Side-chain replacements in a minibinder against an Escherichia gp53-like domain-containing protein

The binder covered a largely hydrophobic sheet surface on the gp53-like domain-containing protein, along with an exposed strand and the loop following it.

Target sequence: MSSFLSGSTASAFWYKLPCGMVVMGGNASGITSGTAGNAVFFPIPFPNACSSVVVTLVSNGLYADTVSFNTYIPGTDRFNVYTNTSGTYTIYYLAVGS

Starting binder, 84 residues: DLKEKIKKVLEEAAKRYEKAVKERLKDKEGIELDYKLKMKEKDDKFVFVLNGIEVKDPNLLKEAKKIHQEVMKEQGEFVAKKLQ

Predicted complex (target, then binder):
Amino acid sequence: MSSFLSGSTASAFWYKLPCGMVVMGGNASGITSGTAGNAVFFPIPFPNACSSVVVTLVSNGLYADTVSFNTYIPGTDRFNVYTNTSGTYTIYYLAVGS
Amino acid sequence: DLKEKIKKVLEEAAKRYEKAVKERLKDKEGIELDYKLKMKEKDDKFVFVLNGIEVKDPNLLKEAKKIHQEVMKEQGEFVAKKLQ
């Protein structure tokens, strides 16, 4: 048992834990307003489900109090992000599942 | 309970993320740091939202994005270690 299985791309990383859990994170650009939402795909799918996500953003010219993001985790390969605040955002995330 | 362990570790990771980003950006002019940590729970899933910061200096936006990504990866390592 030499190490975790892990990987990365320019925008994302993942760790496969011995217990069967996976920890992933990265960034996604082009997040915009609207009720259709934005799909943010994980670099690899979770085997069974994503259970939790931490989401944050960096925005030019907007205070944190004026931007509201809602998230939804439908399954194994992505989470969805919604905002009614117009703009184009980059978000950063950390996701855990198994 | 595994669900409670994940919740506690991710909450700590979010707080560590905020602190580390603020520390690395504290000396940069034109950056205002205002994070709001919120947590929502539905159907045994937790979402932590840490609303971002305002970066008013476009020359610093690229650096701010780099720091956010680096710190998130560090919290990923922290979480992986705690859940192992």

The binder's third strand paired with the target backbone from Ser51 to Val55. Its first helix lay against target Met21, Val54 and Val96, and its second crossed target Phe13, Tyr15, Tyr92 and Leu94. All structures and binding outcomes were computed, not measured. Each candidate carried replacements in the binder and was compared with the parent, the best design up to that point.

1. Judged against the parent, L10K/K65L/E77K/Q84N conferred greatly diminished predicted binding. The candidate could not be placed reliably on the target. Binder Leu10 had rested against target Ser52, Val54 and Val96, where a lysine charge would probably be costly to bury. Binder Glu77 had also hydrogen-bonded to target Tyr15, however, so no single cause was established.

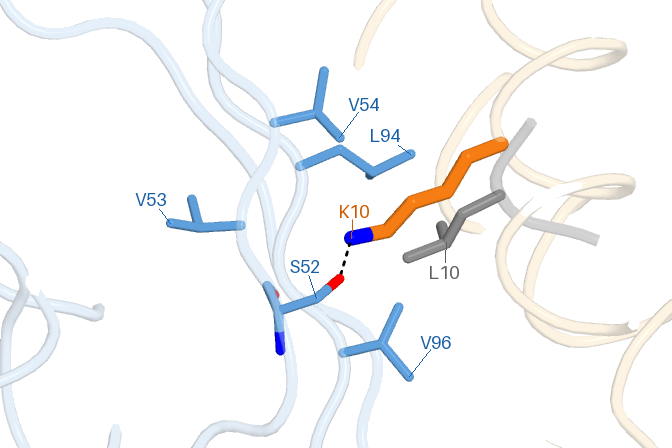
L10K near target Ser52, Val54 and Val96, with the old side chain gray, the new one orange and target residues blue. Dashes in these pictures mark polar contacts in a single prediction; the text follows the consensus of the predictions, so the two can differ.

2. Taken alone, K36E was predicted to bind far less tightly than the parent. Binder Lys36 had formed a salt bridge with target Asp65, and the candidate yielded no trustworthy complex. Glutamate presumably turned that attraction into repulsion, in a region where binder Asp34 already added negative charge.

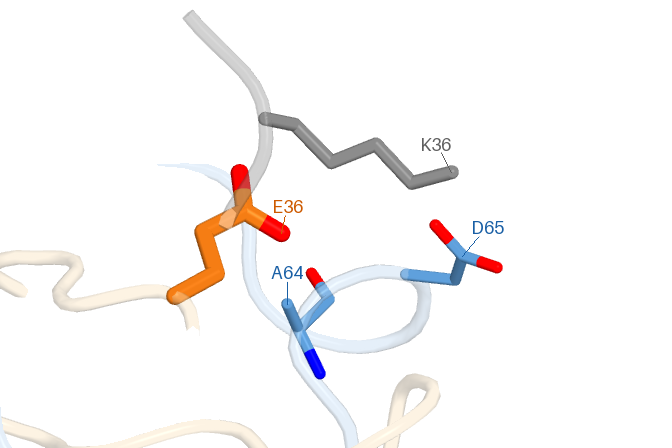
K36E laid onto the earlier design's pose, beside target Ala64 and Asp65.

3. With I6Y/E32W/N51Y/K56I applied, modelled binding persisted about unchanged. Binder Tyr6 added contact with target Ser51, and binder Tyr51 spread along target Ala64 and Val67 to Phe69, exchanging the asparagine's hydrogen bonds for one to the Phe69 backbone. Binder Trp32 still touched target Tyr63 but lacked the glutamate's hydrogen bond. Gains and losses may have cancelled.

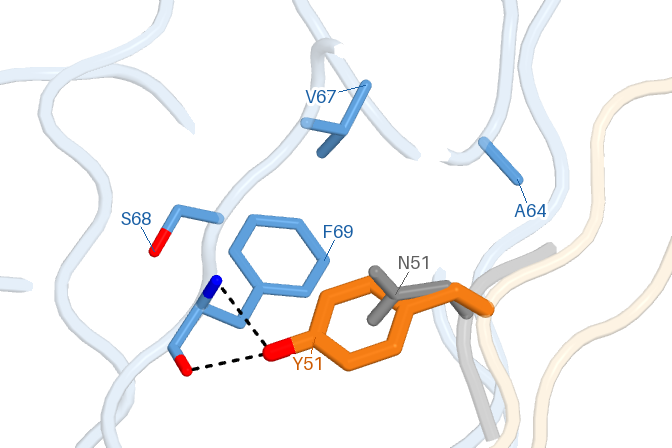
N51Y with target Ala64, Val67, Ser68 and Phe69.

4. Relative to the parent, V49N conferred improved predicted binding. Binder Val49, in the pairing strand, had only grazed target Val55 and Phe69. Asparagine lay against Phe69 and hydrogen-bonded to its backbone and to target Thr71. A small amide apparently suited polar groups that valine could not satisfy. This candidate became the parent.

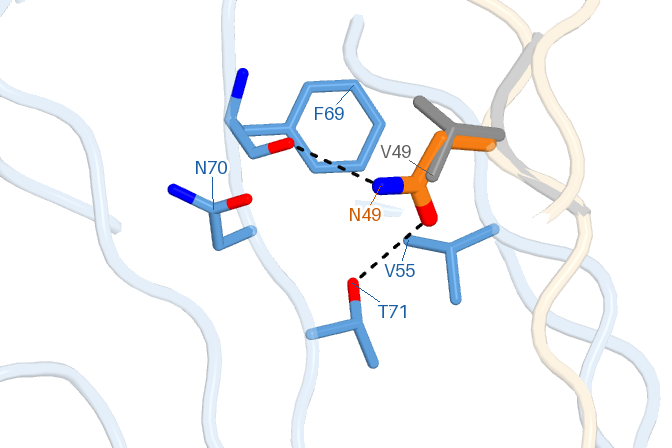
V49N among target Val55, Phe69, Asn70 and Thr71.

5. On its own, E54K was expected to bind about as tightly as the parent. Binder Glu54 had contacted target Leu62 and Tyr63, bonding to the Tyr63 backbone. Lysine bonded instead to the backbone of target Ala64 and Asp65. The loop seemed to accommodate either charge, and Glu54 stayed.

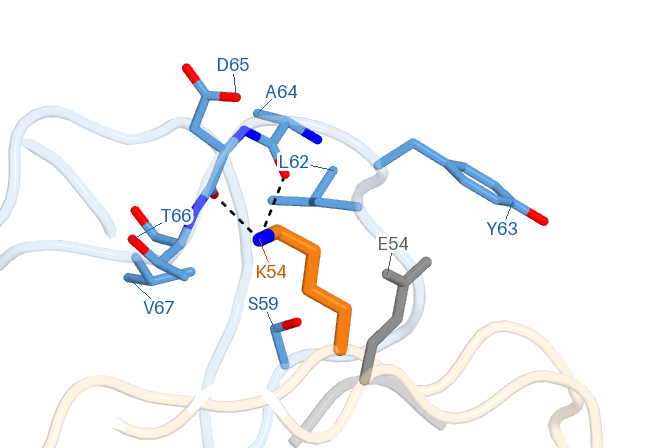
E54K against the target loop from Leu62 to Val67.

6. When H68Q was applied, computed binding held roughly steady. Binder His68, in the second helix, had touched target Val58 and Tyr92; glutamine kept only Tyr92. The ring's contact with Val58 therefore appeared to contribute little.

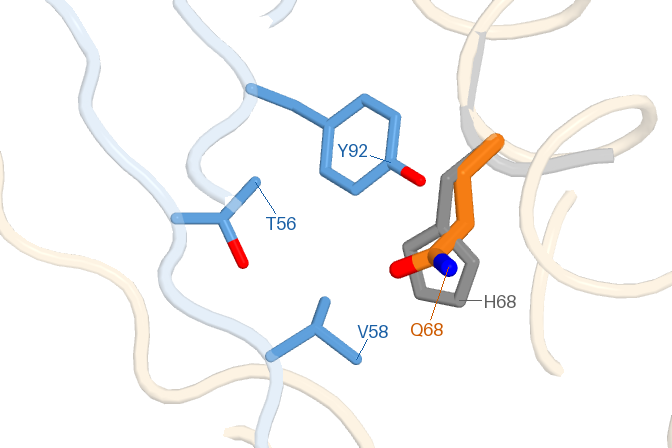
H68Q beside target Thr56, Val58 and Tyr92.

7. Compared with the parent, D34N conferred no clear change in predicted binding. Binder Asp34 had hydrogen-bonded to target Thr66, whereas asparagine merely brushed target Asp65. Removing a negative charge near Asp65 may have compensated for the lost bond.

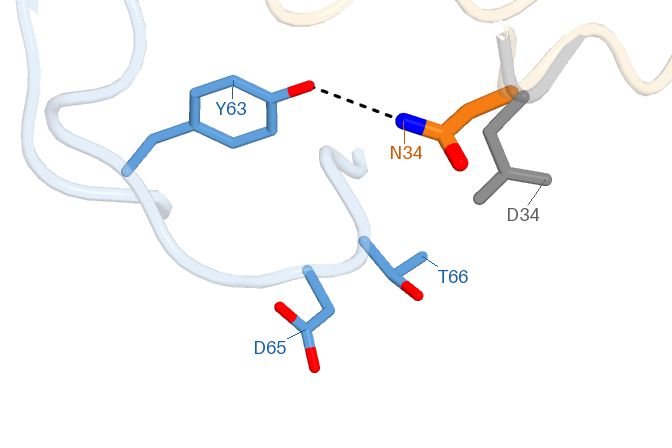
D34N near target Tyr63, Asp65 and Thr66.

8. By itself, Q69M was predicted to bind much as the parent did. Binder Gln69 had touched target Gly26 and hydrogen-bonded to Asn27. Methionine gave up the bond and reached target Ala12 and Phe13, apparently an even trade of polar for nonpolar contact.

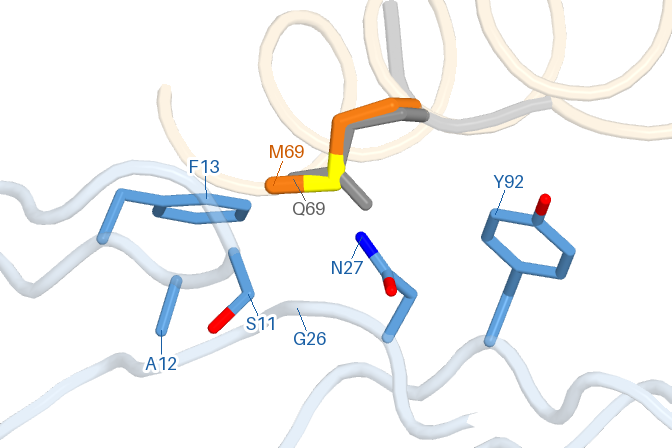
Q69M with target Ala12, Phe13, Gly26 and Asn27.

9. With L10A/L61M/K73Q/L83F in place, modelled binding remained near the parent's level. Binder Ala10 lost most of the leucine's packing, and binder Phe83 kept target Met21 but lost Val96. Meanwhile, binder Met61 reached target Val58, and binder Gln73 hydrogen-bonded to target Tyr15. A smaller nonpolar residue at position 10 was thus tolerated, at least in this combination.

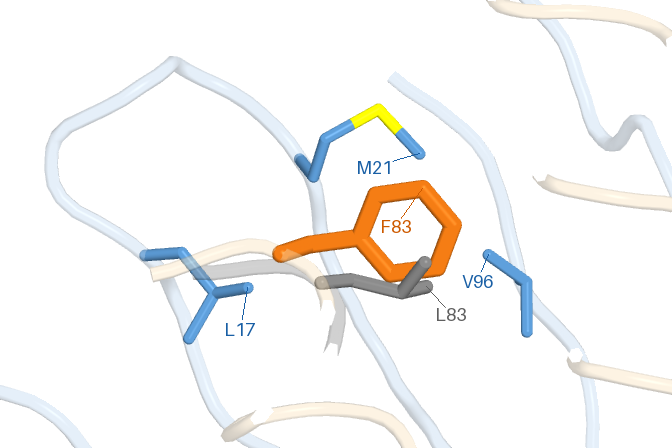
L83F near target Leu17, Met21 and Val96.

10. Judged against the parent, L2F/D44E/F48L/N51M conferred diminished predicted binding. Binder Leu48 preserved the strand pairing and still touched target Val54, binder Phe2 stayed on target Met21, and binder Met51 gained target Asp65 and Val67. Binder Glu44 made no lasting contact. Losing the ring at position 48 may have loosened packing, but the contacts did not clearly explain the decline.

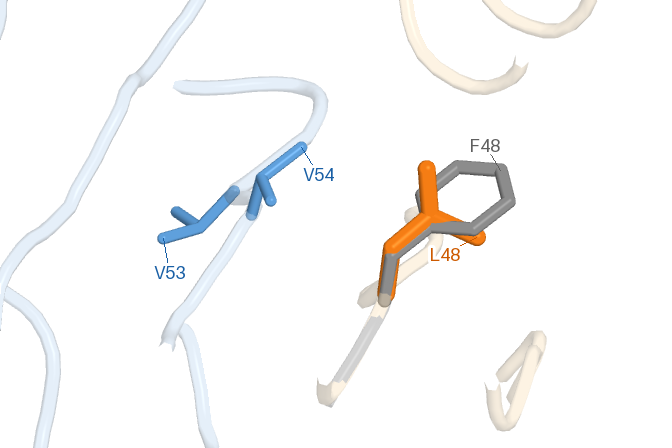
F48L beside target Val53 and Val54.

11. Taken together, V47I/G52Q/E77V/A80V was expected to bind far less tightly than the parent. No dependable binding arrangement emerged. Binder Gly52 had made a backbone hydrogen bond with target Leu57, possibly from a loop geometry that glutamine adopts poorly. Valine at position 77 also could not reproduce the glutamate's bond to target Tyr15. Neither explanation was tested separately.

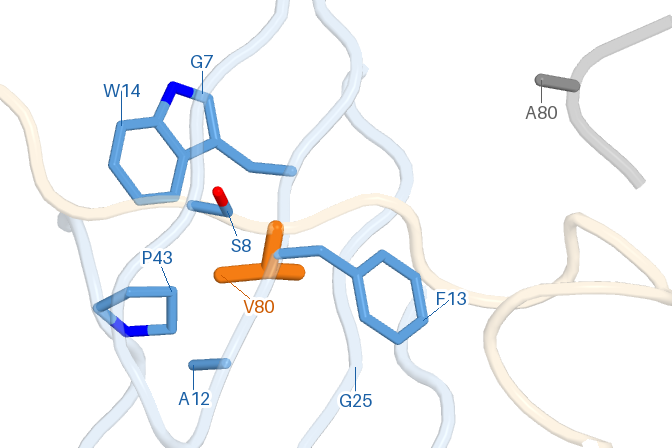
A80V laid onto the earlier design's pose, with target Ala12, Phe13, Trp14 and Gly25.

12. When K45F/L50Q/I53F/E54L was applied, predicted binding weakened sharply. Binder Phe45 lacked the lysine's hydrogen bond to the target Ile73 backbone, and binder Leu54 lacked the glutamate's bond to target Tyr63. Binder Phe53 kept its backbone pairing but lost the packing on target Val58. Binder Gln50 engaged target Thr56, apparently without offsetting these losses.

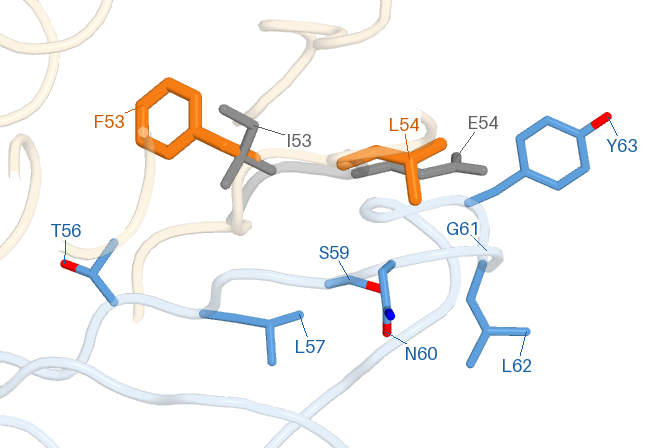
E54L and I53F along target Leu57 and Ser59 to Tyr63.

13. Relative to the parent, G76W conferred diminished computed binding. Binder Gly76, in the second helix, had sat lightly over target Phe13, Tyr15, Val23 and Leu94. Tryptophan pressed against all of these and bonded to the Val23 backbone, but binder Glu77 lost its hold on target Tyr15. The bulky ring probably disturbed the seating of the helix, despite its extra contacts.

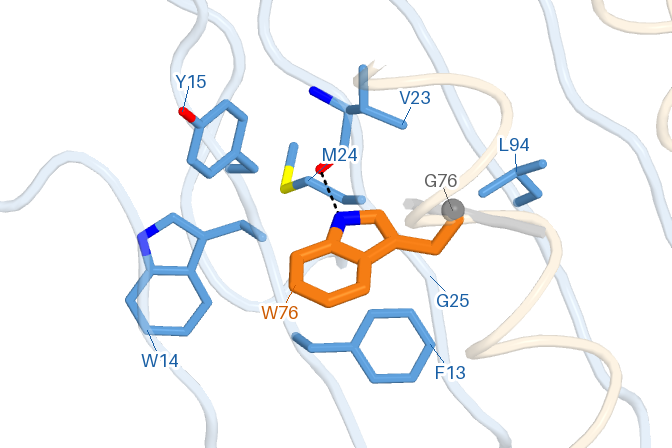
G76W among target Phe13, Trp14, Tyr15, Val23 and Leu94.

14. As a set, V47F/L50S/K56L/V79F was predicted to bind much less tightly than the parent. Binder Phe47 added target Tyr72, and binder Ser50 added a backbone bond to target Leu57, while binder Leu56 lost target Leu62. Binder Phe79 reached target Val96, which binder Ile6 and Leu10 no longer touched. The larger ring may have displaced the first helix, although its effect was not isolated.

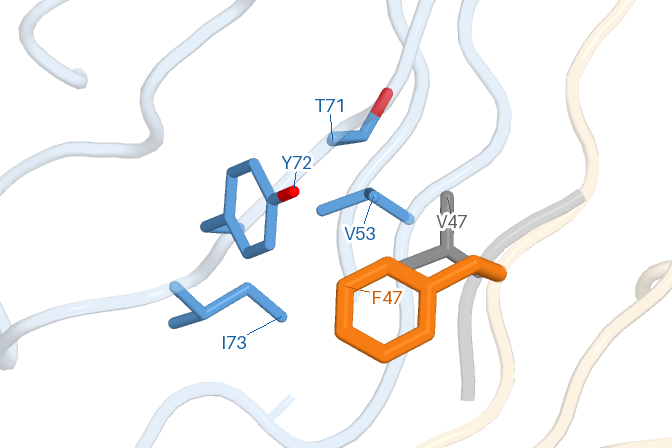
V47F with target Val53, Thr71, Tyr72 and Ile73.

15. With N49R/L50E/I53V/L83F applied, modelled binding fell steeply. The candidate had no convincing placement on the target. Arginine was probably too long to reproduce the bonds of binder Asn49 to target Phe69 and Thr71, and binder Glu50 put another charge in the pairing strand. L83F, tolerated in candidate 9, seemed a less likely cause.

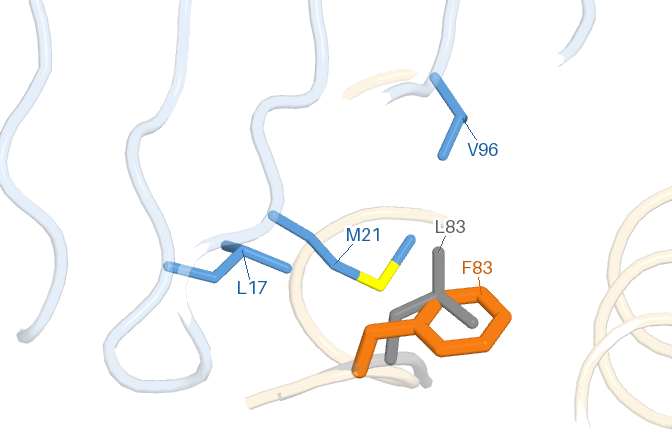
L83F laid onto the earlier design's pose, near target Leu17, Met21 and Val96.

16. Compared with the parent, N49V/K65F/Q69K/Q84S conferred diminished predicted binding. Restoring valine at binder position 49 removed the bonds to target Phe69 and Thr71, a likely contributor given candidate 4. Binder Phe65 gained target Val58 and Thr90, binder Lys69 traded its bond to target Asn27 for one to the Ala10 backbone, and binder Ser84 retained little contact with target Phe4.

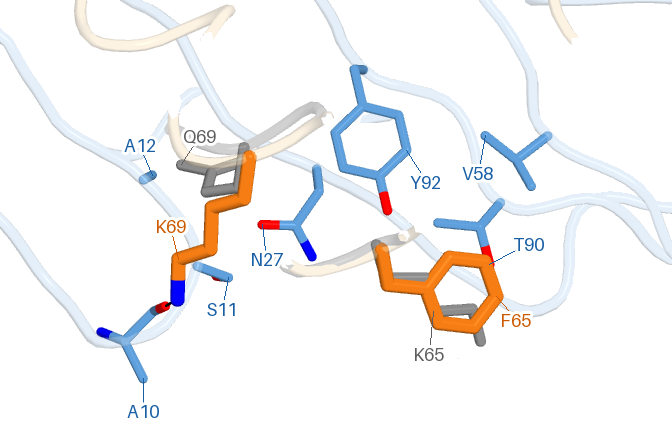
Q69K and K65F near target Ala10, Asn27, Val58, Thr90 and Tyr92.

17. Taken alone, L61M was expected to bind about as tightly as the parent. Leucine and methionine at this second-helix position both rested on target Asn60, so the more flexible chain appeared to offer nothing new.

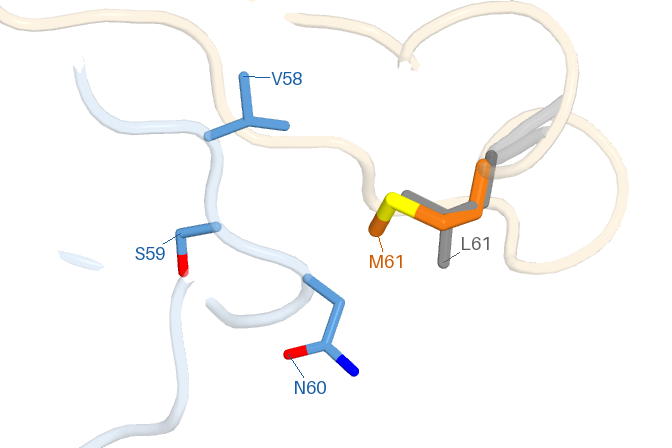
L61M beside target Val58, Ser59 and Asn60.

18. When L50I/P58K/H68A/A80V was applied, predicted binding strengthened. Binder Ile50 kept its backbone bonds and added packing on target Thr56; its branched side chain may also have favored the strand. Binder Val80 extended the alanine's contact with target Tyr15 to Leu17 and Val23. Binder Lys58 reached target Asn60, which proline had not engaged, while binder Ala68 kept target Tyr92 but lost Val58. The gain could not be assigned to one replacement, and all were carried forward.

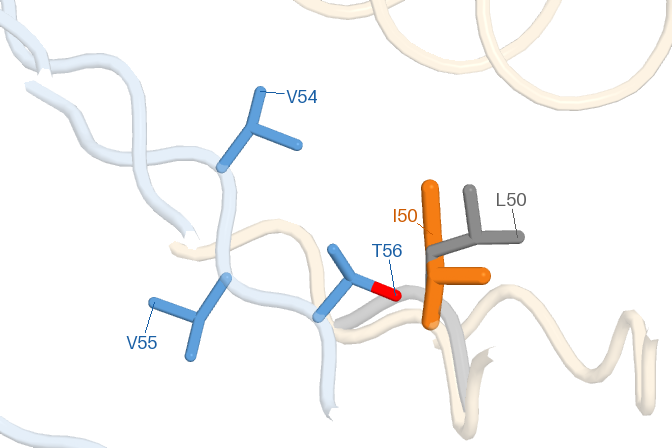
L50I along target Val54, Val55 and Thr56.

Candidate 18 was the best design overall. It carried V49N/L50I/P58K/H68A/A80V, formed a confidently modelled interface and was predicted to bind far better than the starting binder.

Final sequence: DLKEKIKKVLEEAAKRYEKAVKERLKDKEGIELDYKLKMKEKDDKFVFNINGIEVKDKNLLKEAKKIAQEVMKEQGEFVVKKLQ

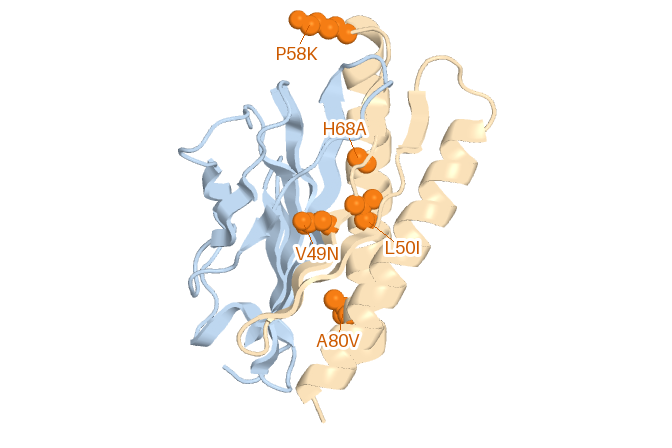
The whole final complex, with the target pale blue, the binder pale orange and side chains differing from the start shown as orange spheres.

The predictions favored a binder that extended the target's sheet, with binder positions 46 to 55 bonding to the target backbone between Ser51 and Gly61. The clearest side-chain preference was asparagine at binder position 49, facing target Phe69 and Thr71. Around it, the best design kept Val47, Phe48 and Ile50 for nonpolar packing, and Lys45 for a bond to the target Ile73 backbone.

On the helices, the models favored moderately sized nonpolar residues: binder Ile6, Leu10 and Leu83 around target Val96, and binder Met72, Val79 and Val80 over target Tyr15, Val23 and Leu94. Binder positions 54, 61, 68 and 69 each tolerated an alternative without benefit.

The predictions argued most directly against glutamate at binder position 36, near target Asp65, and against tryptophan in place of binder Gly76. Combined replacements suggested, less certainly, avoiding charge at binder positions 10, 49 and 50, large rings at 47, 53 and 79, and the loss of Gly52.